# Designing a Minibinder for an Acyl Carrier Protein

The target is the acyl carrier protein from *Streptomyces varsoviensis*, or possibly one domain of it: MPDQGTGRDVRKAVKEFLGRFVDDPDIFEERPIITAGLLDSLVATQMIDFIEQHCGAPVLDEDLELENFDTLDAIEEFVRRKRATA

The starting binder is a 64-residue minibinder: MTERQRRAFVYLGFGNPEKIKNLSPEEIIEKYESIKEEIKGFSKEEQEEILDFIDSLIEEALSQ

Predicted starting complex, target first:
């Protein structure tokens, strides 16, 4: 279970999710997911709902900040934190 | 759009009360007008719900 403890499973899952909306989600390894303007804003909210399924705890209103979701690295760290406190 | 998706949309695009209270009136107006332009493709009902929520956040931020 080391990959789940590091958040790498969520990184892969988020890229797969984003692949429904863009041709090459690997661009998000190097670009912001939300602030680069490459995604419909509603897709970003759907992505957060998808990420919540991996957290073991609800995403709270206080968690809804760009710092948590605008990069794959941030998402990985966010999920790691939420799982550690679940 | 669910209520949670609406809150996420607004918090990520406009701000939450903590961030709003640190904005100048000019910055608030700019963000408000930007959101109004972004949501013009949404239904009138959804536009009203988003703007009503933003109004409530501004009121909350100014009450602190």
């Amino acid at each position: 279970m080391p990959d789940q403890g590091t958040g790498r499973d969520v990184r892969k899952a988020v890229k797969e999710f984003l692949g429904r909306f863009v041709d090459d989600p690997d661009i998000f390894e190097e670009r912001p997911i939300i602030t680069a303007g490459l995604l419909d804003s509603l897709v970003a909210t759907q992505m957060i709902d998808f990420i919540e399924q991996h957290c073991g705890a609800p995403v709270l209103d206080e968690d809804l900040e760009l710092e948590n979701f605008d990069t794959l690295d941030a998402i990985e760290e966010f999920v790691r934190r939420k799982r550690a406190t679940a | 759009m669910t209520e949670r998706q609406r809150r996420a949309f607004v918090y990520l695009g406009f701000g939450n009360p903590e961030k709003i209270k640190n904005l100048s009136p000019e910055e608030i107006i700019e963000k408000y007008e930007s959101i109004k332009e972004e949501i013009k493709g949404f239904s009138k009902e959804e536009q009203e719900e988003i703007l009503d929520f933003i109004d409530s956040l501004i009121e909350e931020a100014l009450s602190q």

Every structure and every binding outcome described here was computed, not measured in a laboratory.

## Helix 3 beside the target's Ser41

The first candidate carries E38I, on helix 3 of the binder. The E38I variant is predicted to bind the target less tightly than the running best, which at this point is the starting design. Binder Glu38 makes a hydrogen bond to target Ser41, and Ile38 finds no steady partner. A likely reason is that a purely hydrophobic side chain cannot replace that polar contact. Glu38 stays.

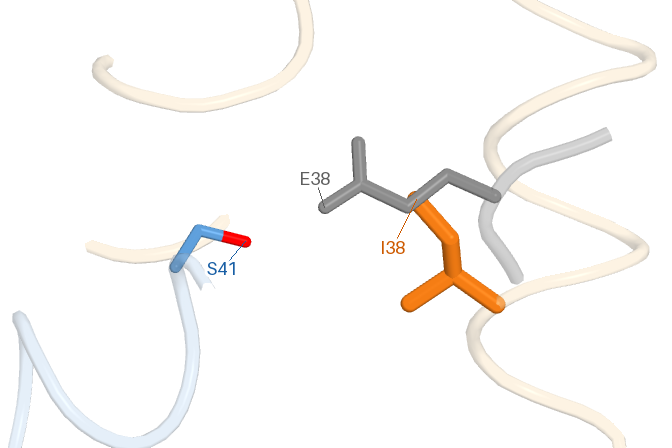
E38I on the binder, with the old side chain in gray, the new one in orange and target Ser41 in blue. Each close-up shows one of several predicted models, with close polar atoms joined by dashes; the description keeps to bonds found in a majority of the models.

## Along helix 1

The next candidate carries F9I/G13F, both on helix 1 of the binder. Following F9I/G13F, the modelled complex shows improved binding. Binder Phe9 touches target Ser41, while Ile9 reaches both Ser41 and Thr45. Gly13 has no side chain to offer and no steady contact; Phe13 packs against target Ile34 and Ser41. The added hydrophobic surface at position 13 probably helps, though the two substitutions are not separated. Both are carried forward.

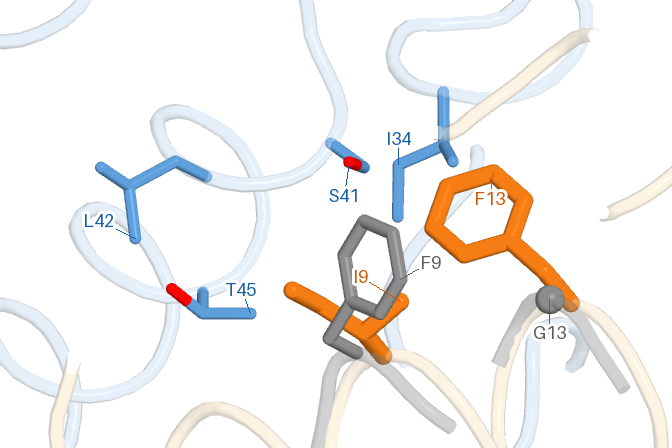
F9I/G13F on the binder, with target Ile34, Ser41, Leu42 and Thr45.

R4K/L12V comes next, again on helix 1. The predicted affinity conferred by R4K/L12V trails that of the running best. Lys4 keeps what Arg4 had: a salt bridge with target Glu52 and a side-chain hydrogen bond to the backbone of Val59. Position 12 changes more. Leu12 packs against target Ile48, Leu64, Glu65 and Leu66, and Val12 keeps only Leu66. The smaller side chain probably fills this site less well, although the pair was tested together. Neither substitution is kept.

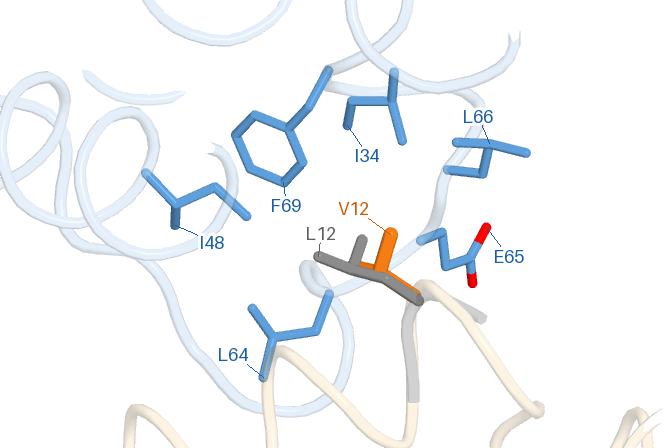
L12V on the binder, with target Ile34, Ile48, Leu64, Glu65, Leu66 and Phe69.

Another candidate changes a single helix 1 residue, R7F. The R7F variant is predicted to bind the target far less tightly than the running best. Arg7 forms a salt bridge with target Asp61. The model does not place Phe7 reliably, so its new contacts cannot be read. The loss of a positive charge opposite an acidic residue is the plainest explanation, and Arg7 remains in the design.

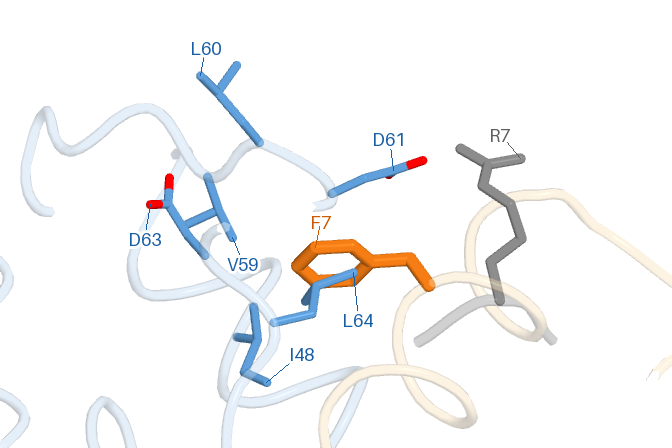
R7F laid onto the earlier design's pose, with target Ile48, Val59, Leu60, Asp61, Asp63 and Leu64.

A8Q/F42G pairs a helix 1 position with one in the loop after helix 3. Following A8Q/F42G, the modelled complex shows essentially unchanged binding. Ala8 packs against target Thr45 and Leu64; Gln8 does the same and adds a hydrogen bond to Asp49. Meanwhile Phe42 gives up its packing on target Leu42, since glycine has no side chain, and binder Glu38 loses its touch on Ser41. The gain and the losses may roughly offset each other. The running best is unchanged.

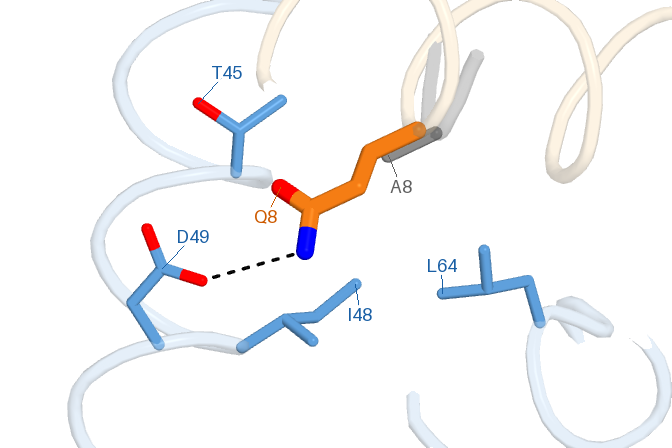
A8Q on the binder, with target Thr45, Ile48, Asp49 and Leu64.

Y11D/E38K joins a helix 1 position with the helix 3 site seen earlier. The predicted affinity conferred by Y11D/E38K trails that of the running best by a wide margin. Tyr11 packs against target Asp61 and Leu64, and Glu38 against Ser41. Neither new residue is placed with confidence. Asp11 would put a negative charge near target Asp61, so repulsion is a reasonable suspicion, but this pair cannot show which change matters. Both are dropped.

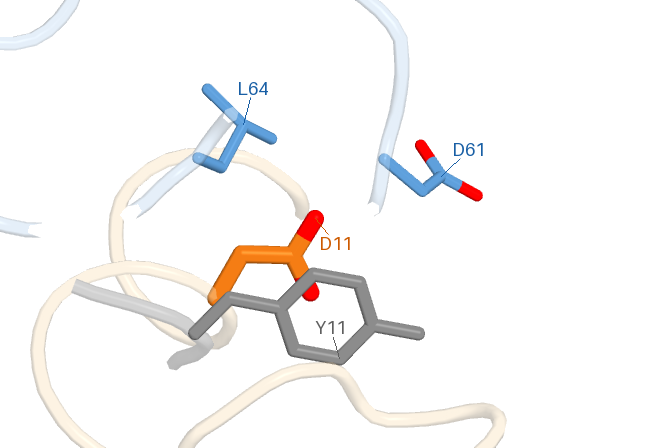
Y11D on the binder, with target Asp61 and Leu64.

R7K/L12I revisits two helix 1 positions with closely related side chains. The R7K/L12I variant is predicted to bind the target about as tightly as the running best. Lys7 keeps the salt bridge with target Asp61 and also packs on Asp61 and Leu64. Ile12 keeps all of Leu12's partners, Ile48, Leu64, Glu65 and Leu66, and adds Ile34. Charge is preserved at one site and hydrophobic bulk at the other, which fits the flat result. The running best keeps Arg7 and Leu12.

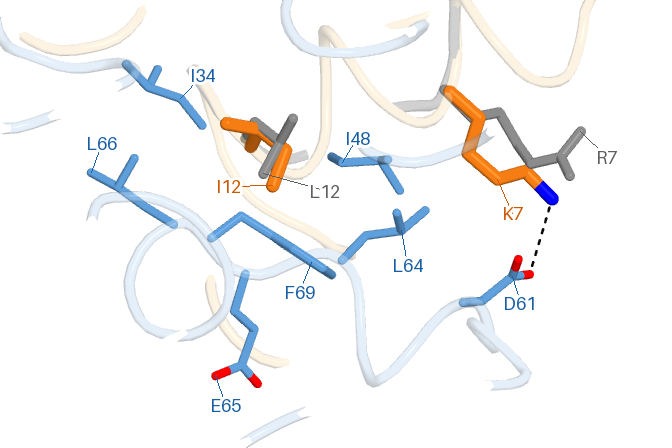
R7K/L12I on the binder, with target Ile34, Ile48, Asp61, Leu64, Glu65, Leu66 and Phe69.

Q5R/Y11I follows, with both positions on helix 1. Following Q5R/Y11I, the modelled complex shows severely impaired binding. Gln5 packs on target Leu42, and Tyr11 on Asp61 and Leu64; neither Arg5 nor Ile11 has a dependable placement. The contacts therefore cannot say which change does the damage, or how. Gln5 and Tyr11 stay.

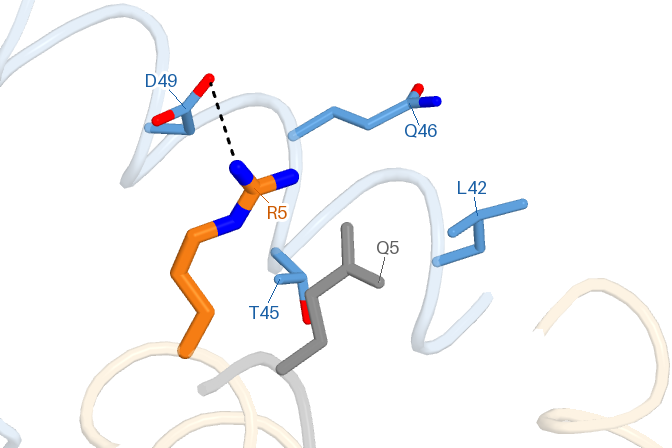
Q5R on the binder, with target Leu42, Thr45, Gln46 and Asp49.

F13W/K19Y combines helix 1 with helix 2. The predicted affinity conferred by F13W/K19Y trails that of the running best. Trp13 holds on to target Ile34 and Ser41 and adds Ala44. Lys19 has salt bridges with target Glu65 and Glu67, whereas Tyr19 makes no steady contact. Glu38 also loses its packing on Ser41. One substitution gains a contact and the other loses several, but the pair leaves their separate effects unresolved. Neither is adopted.

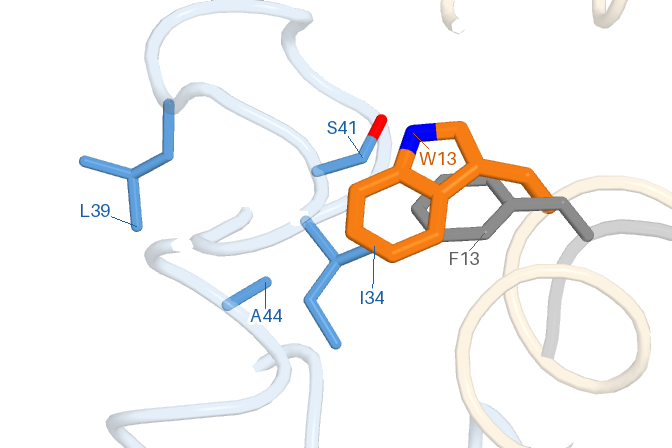
F13W on the binder, with target Ile34, Leu39, Ser41 and Ala44.

## The loop after helix 1, and helix 3

N16H sits in the loop that follows helix 1. The N16H variant is predicted to bind the target more tightly than the running best. Asn16 only grazes target Glu65. His16 packs on Glu62, and its side chain hydrogen-bonds to the backbone of Leu64. Binder Met1 also picks up packing on target Leu42. A larger polar ring that can both pack and hydrogen-bond probably suits this spot better. His16 joins the running best.

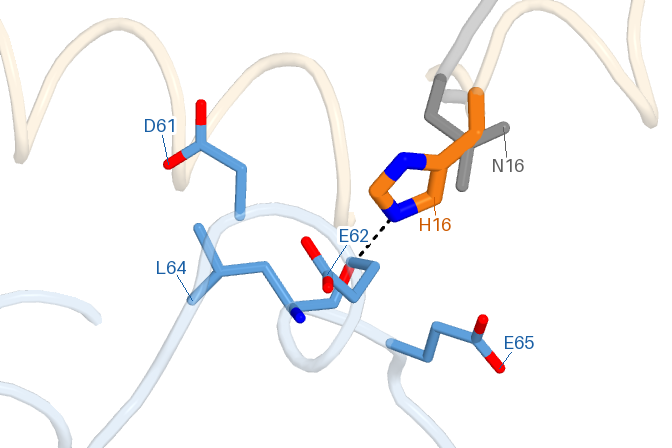
N16H on the binder, with target Asp61, Glu62, Leu64 and Glu65.

E38I returns, now in the improved background. Following E38I, the modelled complex shows unchanged binding. In this version Glu38 has only a marginal contact with target Ser41, and Ile38 has much the same, while Met1 loses its packing on Leu42. With no hydrogen bond to give up this time, the swap probably costs little. Glu38 is retained.

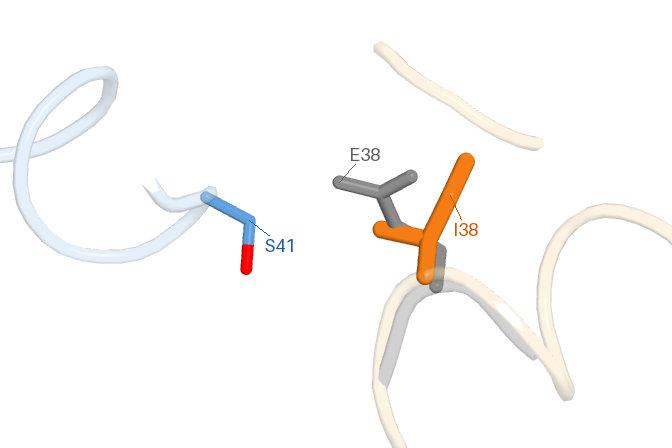
E38I in the later background, with target Ser41.

## Helix 1 together with its following loop

R7L/H16R alters one helix 1 residue and the loop residue at 16. The predicted affinity conferred by R7L/H16R falls far short of that of the running best. Leu7 packs on target Asp61 and Leu64 but loses the salt bridge with Asp61. Arg16 still packs on Glu62, adds Glu65, and moves its hydrogen bond from the backbone of Leu64 to that of Asp61. Binder Gln5 also loses a hydrogen bond to target Asp49. The missing charge at position 7 is a plausible contributor, though not an isolated one. Both substitutions are set aside.

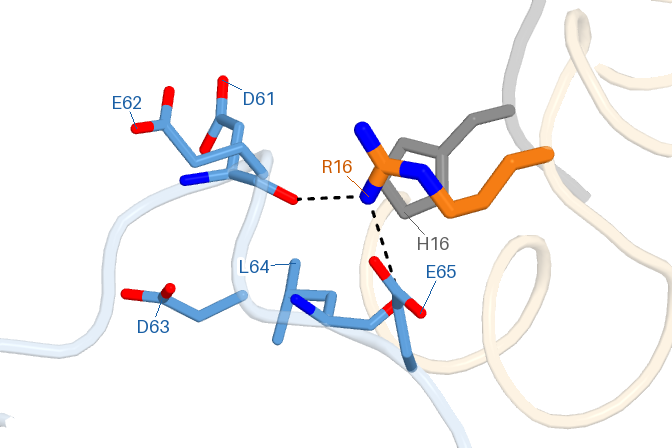
H16R on the binder, with target Asp61, Glu62, Asp63, Leu64 and Glu65.

A8Q/L12F is the next helix 1 pair. The A8Q/L12F variant is predicted to bind the target far less tightly than the running best. Gln8 keeps Ala8's packing on target Thr45 and Leu64. Phe12 keeps all of Leu12's contacts and adds Ile34 and Phe69. Elsewhere, Gln5 loses its hydrogen bond to Asp49 and Met1 its packing on Leu42. The extra contacts at position 12 do not explain so large a drop. Ala8 and Leu12 stay.

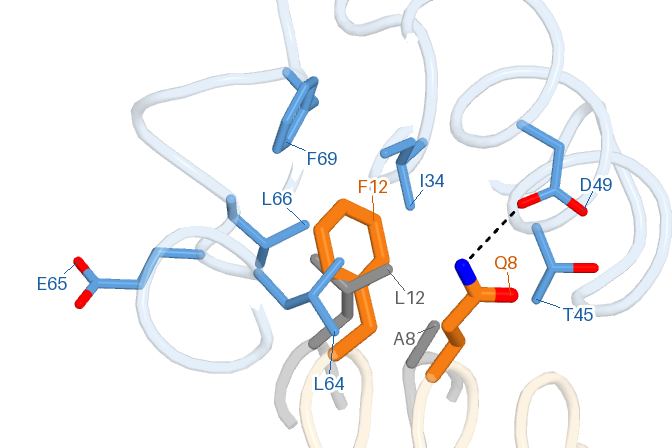
A8Q/L12F on the binder, with target Ile34, Thr45, Asp49, Leu64, Glu65, Leu66 and Phe69.

H16D tests the loop position by itself. Following H16D, the modelled complex shows severely impaired binding. His16's packing on target Glu62 and its hydrogen bond to the Leu64 backbone both disappear, and Asp16 finds nothing steady in their place. A negative charge close to Glu62 and Glu65 is probably repelled. His16 is kept.

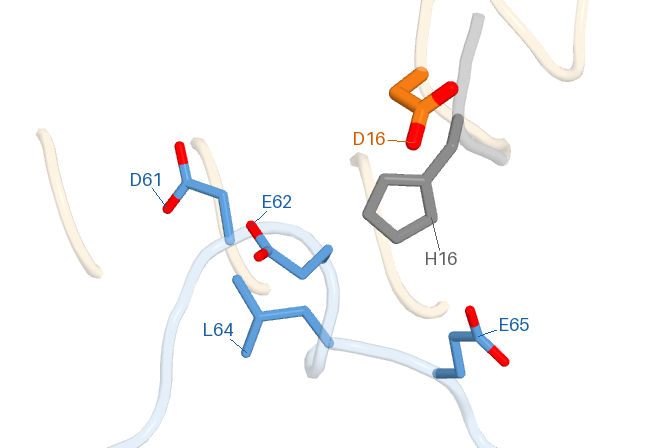
H16D on the binder, with target Asp61, Glu62, Leu64 and Glu65.

I9H/F13W returns to the two helix 1 positions near target Ser41. The predicted affinity conferred by I9H/F13W trails that of the running best. Ile9 packs on target Ser41 and Thr45, and His9 keeps only Ser41. Trp13 holds the same partners as Phe13, Ile34 and Ser41. Met1 and Gln5 both lose packing on Leu42. Histidine's greater polarity may suit position 9 less well, but the substitutions were made together. Ile9 and Phe13 remain.

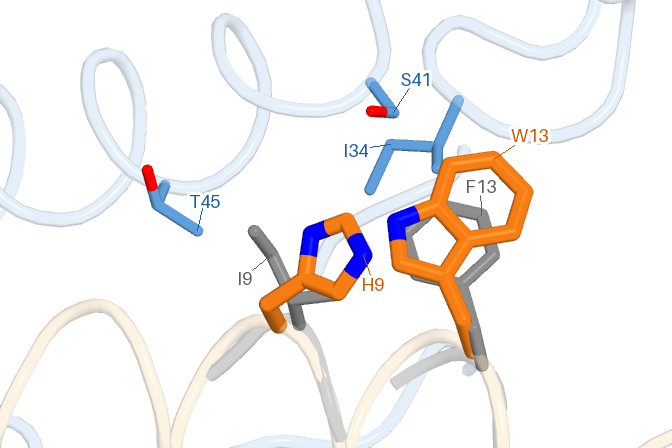
I9H/F13W on the binder, with target Ile34, Ser41 and Thr45.

## Helix 3 and the start of helix 1

E38K places the opposite charge at the helix 3 site. The E38K variant is predicted to bind the target about as tightly as the running best. Glu38's slight contact with target Ser41 gives way to a hydrogen bond from Lys38's backbone, not its side chain, and Met1 loses its contact with Leu42. Because the side chain does little here, its charge probably matters little too. Glu38 stays in place.

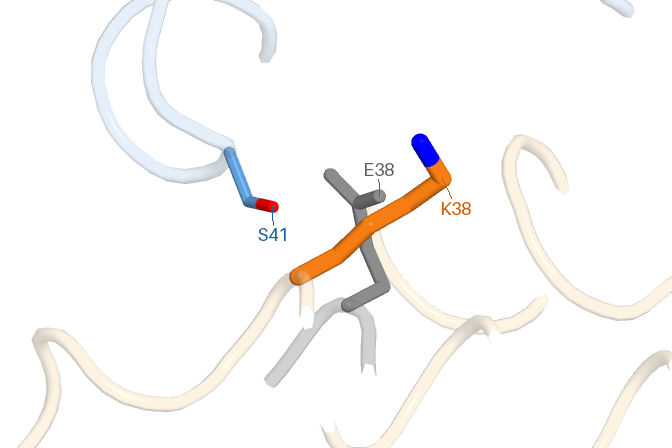
E38K on the binder, with target Ser41.

R4F/A8S changes two helix 1 residues. Following R4F/A8S, the modelled complex shows impaired binding. Arg4 has salt bridges with target Asp49 and Glu52; Phe4 replaces them with packing on Ile48, Val59 and Leu64. Ser8 keeps Ala8's contacts with Thr45 and Leu64. Gln5 also loses its hydrogen bond to Asp49. Giving up a positive charge beside two acidic residues is the likeliest cost, though the pair does not prove it. Neither change is kept.

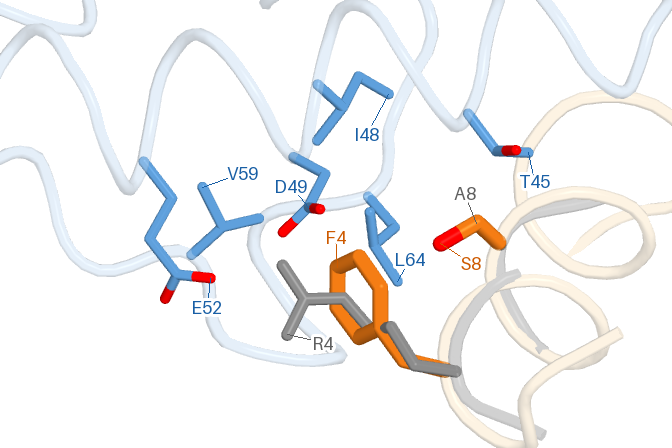
R4F/A8S on the binder, with target Thr45, Ile48, Asp49, Glu52, Val59 and Leu64.

## Helix 2 and the loop after helix 3

K19E/F42Q links helix 2 with the loop after helix 3. The predicted affinity conferred by K19E/F42Q exceeds that of the running best. Lys19's salt bridges with target Glu65 and Glu67 vanish, and Glu19 makes no steady contact. Phe42 gives up its packing on target Leu42, while Gln42 hydrogen-bonds to Asp40. Arg4 also gains a hydrogen bond to the backbone of Val59. The new polar contacts may help, but nothing here explains why losing Lys19's salt bridges is tolerated. Both substitutions are carried forward.

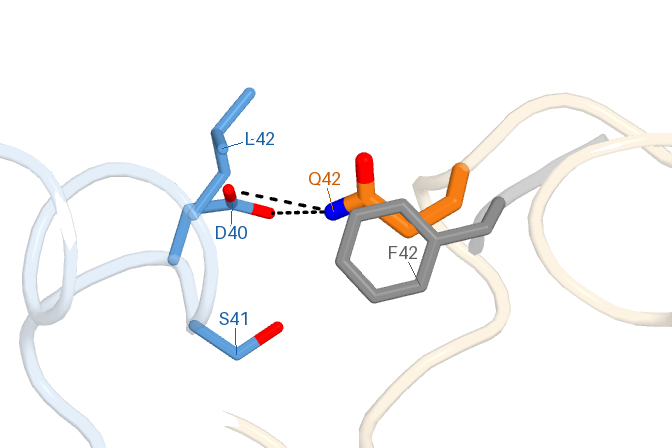
F42Q on the binder, with target Asp40, Ser41 and Leu42.

## The final design

That last candidate is the overall best, and it is predicted to bind far more tightly than the starting design. It carries F9I, G13F, N16H, K19E and F42Q: MTERQRRAIVYLFFGHPEEIKNLSPEEIIEKYESIKEEIKGQSKEEQEEILDFIDSLIEEALSQ

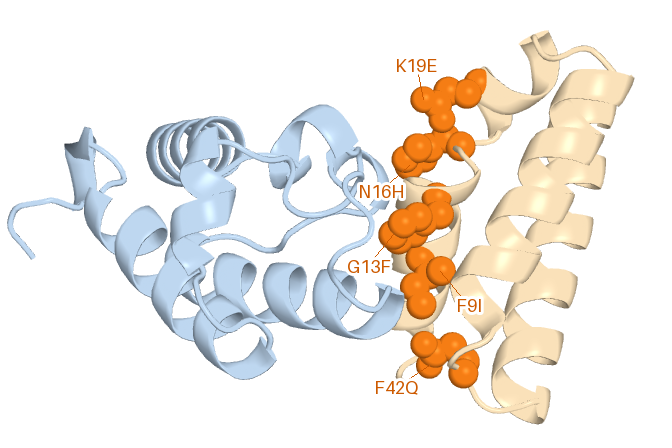
The whole final complex, with the target in pale blue, the binder in pale orange and the side chains that differ from the start as orange spheres.

## What this target wants from a binder

Helix 1 of the binder carries most of the modelled interface, and the predictions favor matching each of its positions to a particular part of the target.

Position 7 wants a positive charge facing target Asp61. Phenylalanine alone is predicted to be very costly there, and leucine appears in another poor pair, while lysine sits in a neutral one. Position 4 also seems to favor a basic residue, near Asp49 and Glu52, though its substitutions were only tested in pairs.

Between these charges, the predictions favor hydrophobic side chains of the right size. Leucine or isoleucine suits position 12, by Ile48, Leu64 and Leu66; valine and phenylalanine both appear in weaker pairs. Isoleucine at 9 and phenylalanine at 13 arrived together in an improvement, and tryptophan at 13 appears only in weaker pairs. Tyrosine is the safe choice at 11, since both pairs that replaced it fell far behind. Alanine at 8 is sound, while the evidence on glutamine there is mixed.

In the loop, histidine at 16 is the best supported choice: it improved on asparagine by itself, and aspartate by itself was predicted to be severely damaging. Position 38 is forgiving in the later background, although isoleucine cost something in the starting design. Glutamate at 19 and glutamine at 42 are favored only as a pair.

Above all, the predictions advise against removing the positive charge at position 7 or placing a negative one at position 16. They also warn that more contacts do not guarantee tighter predicted binding, as phenylalanine at position 12 shows.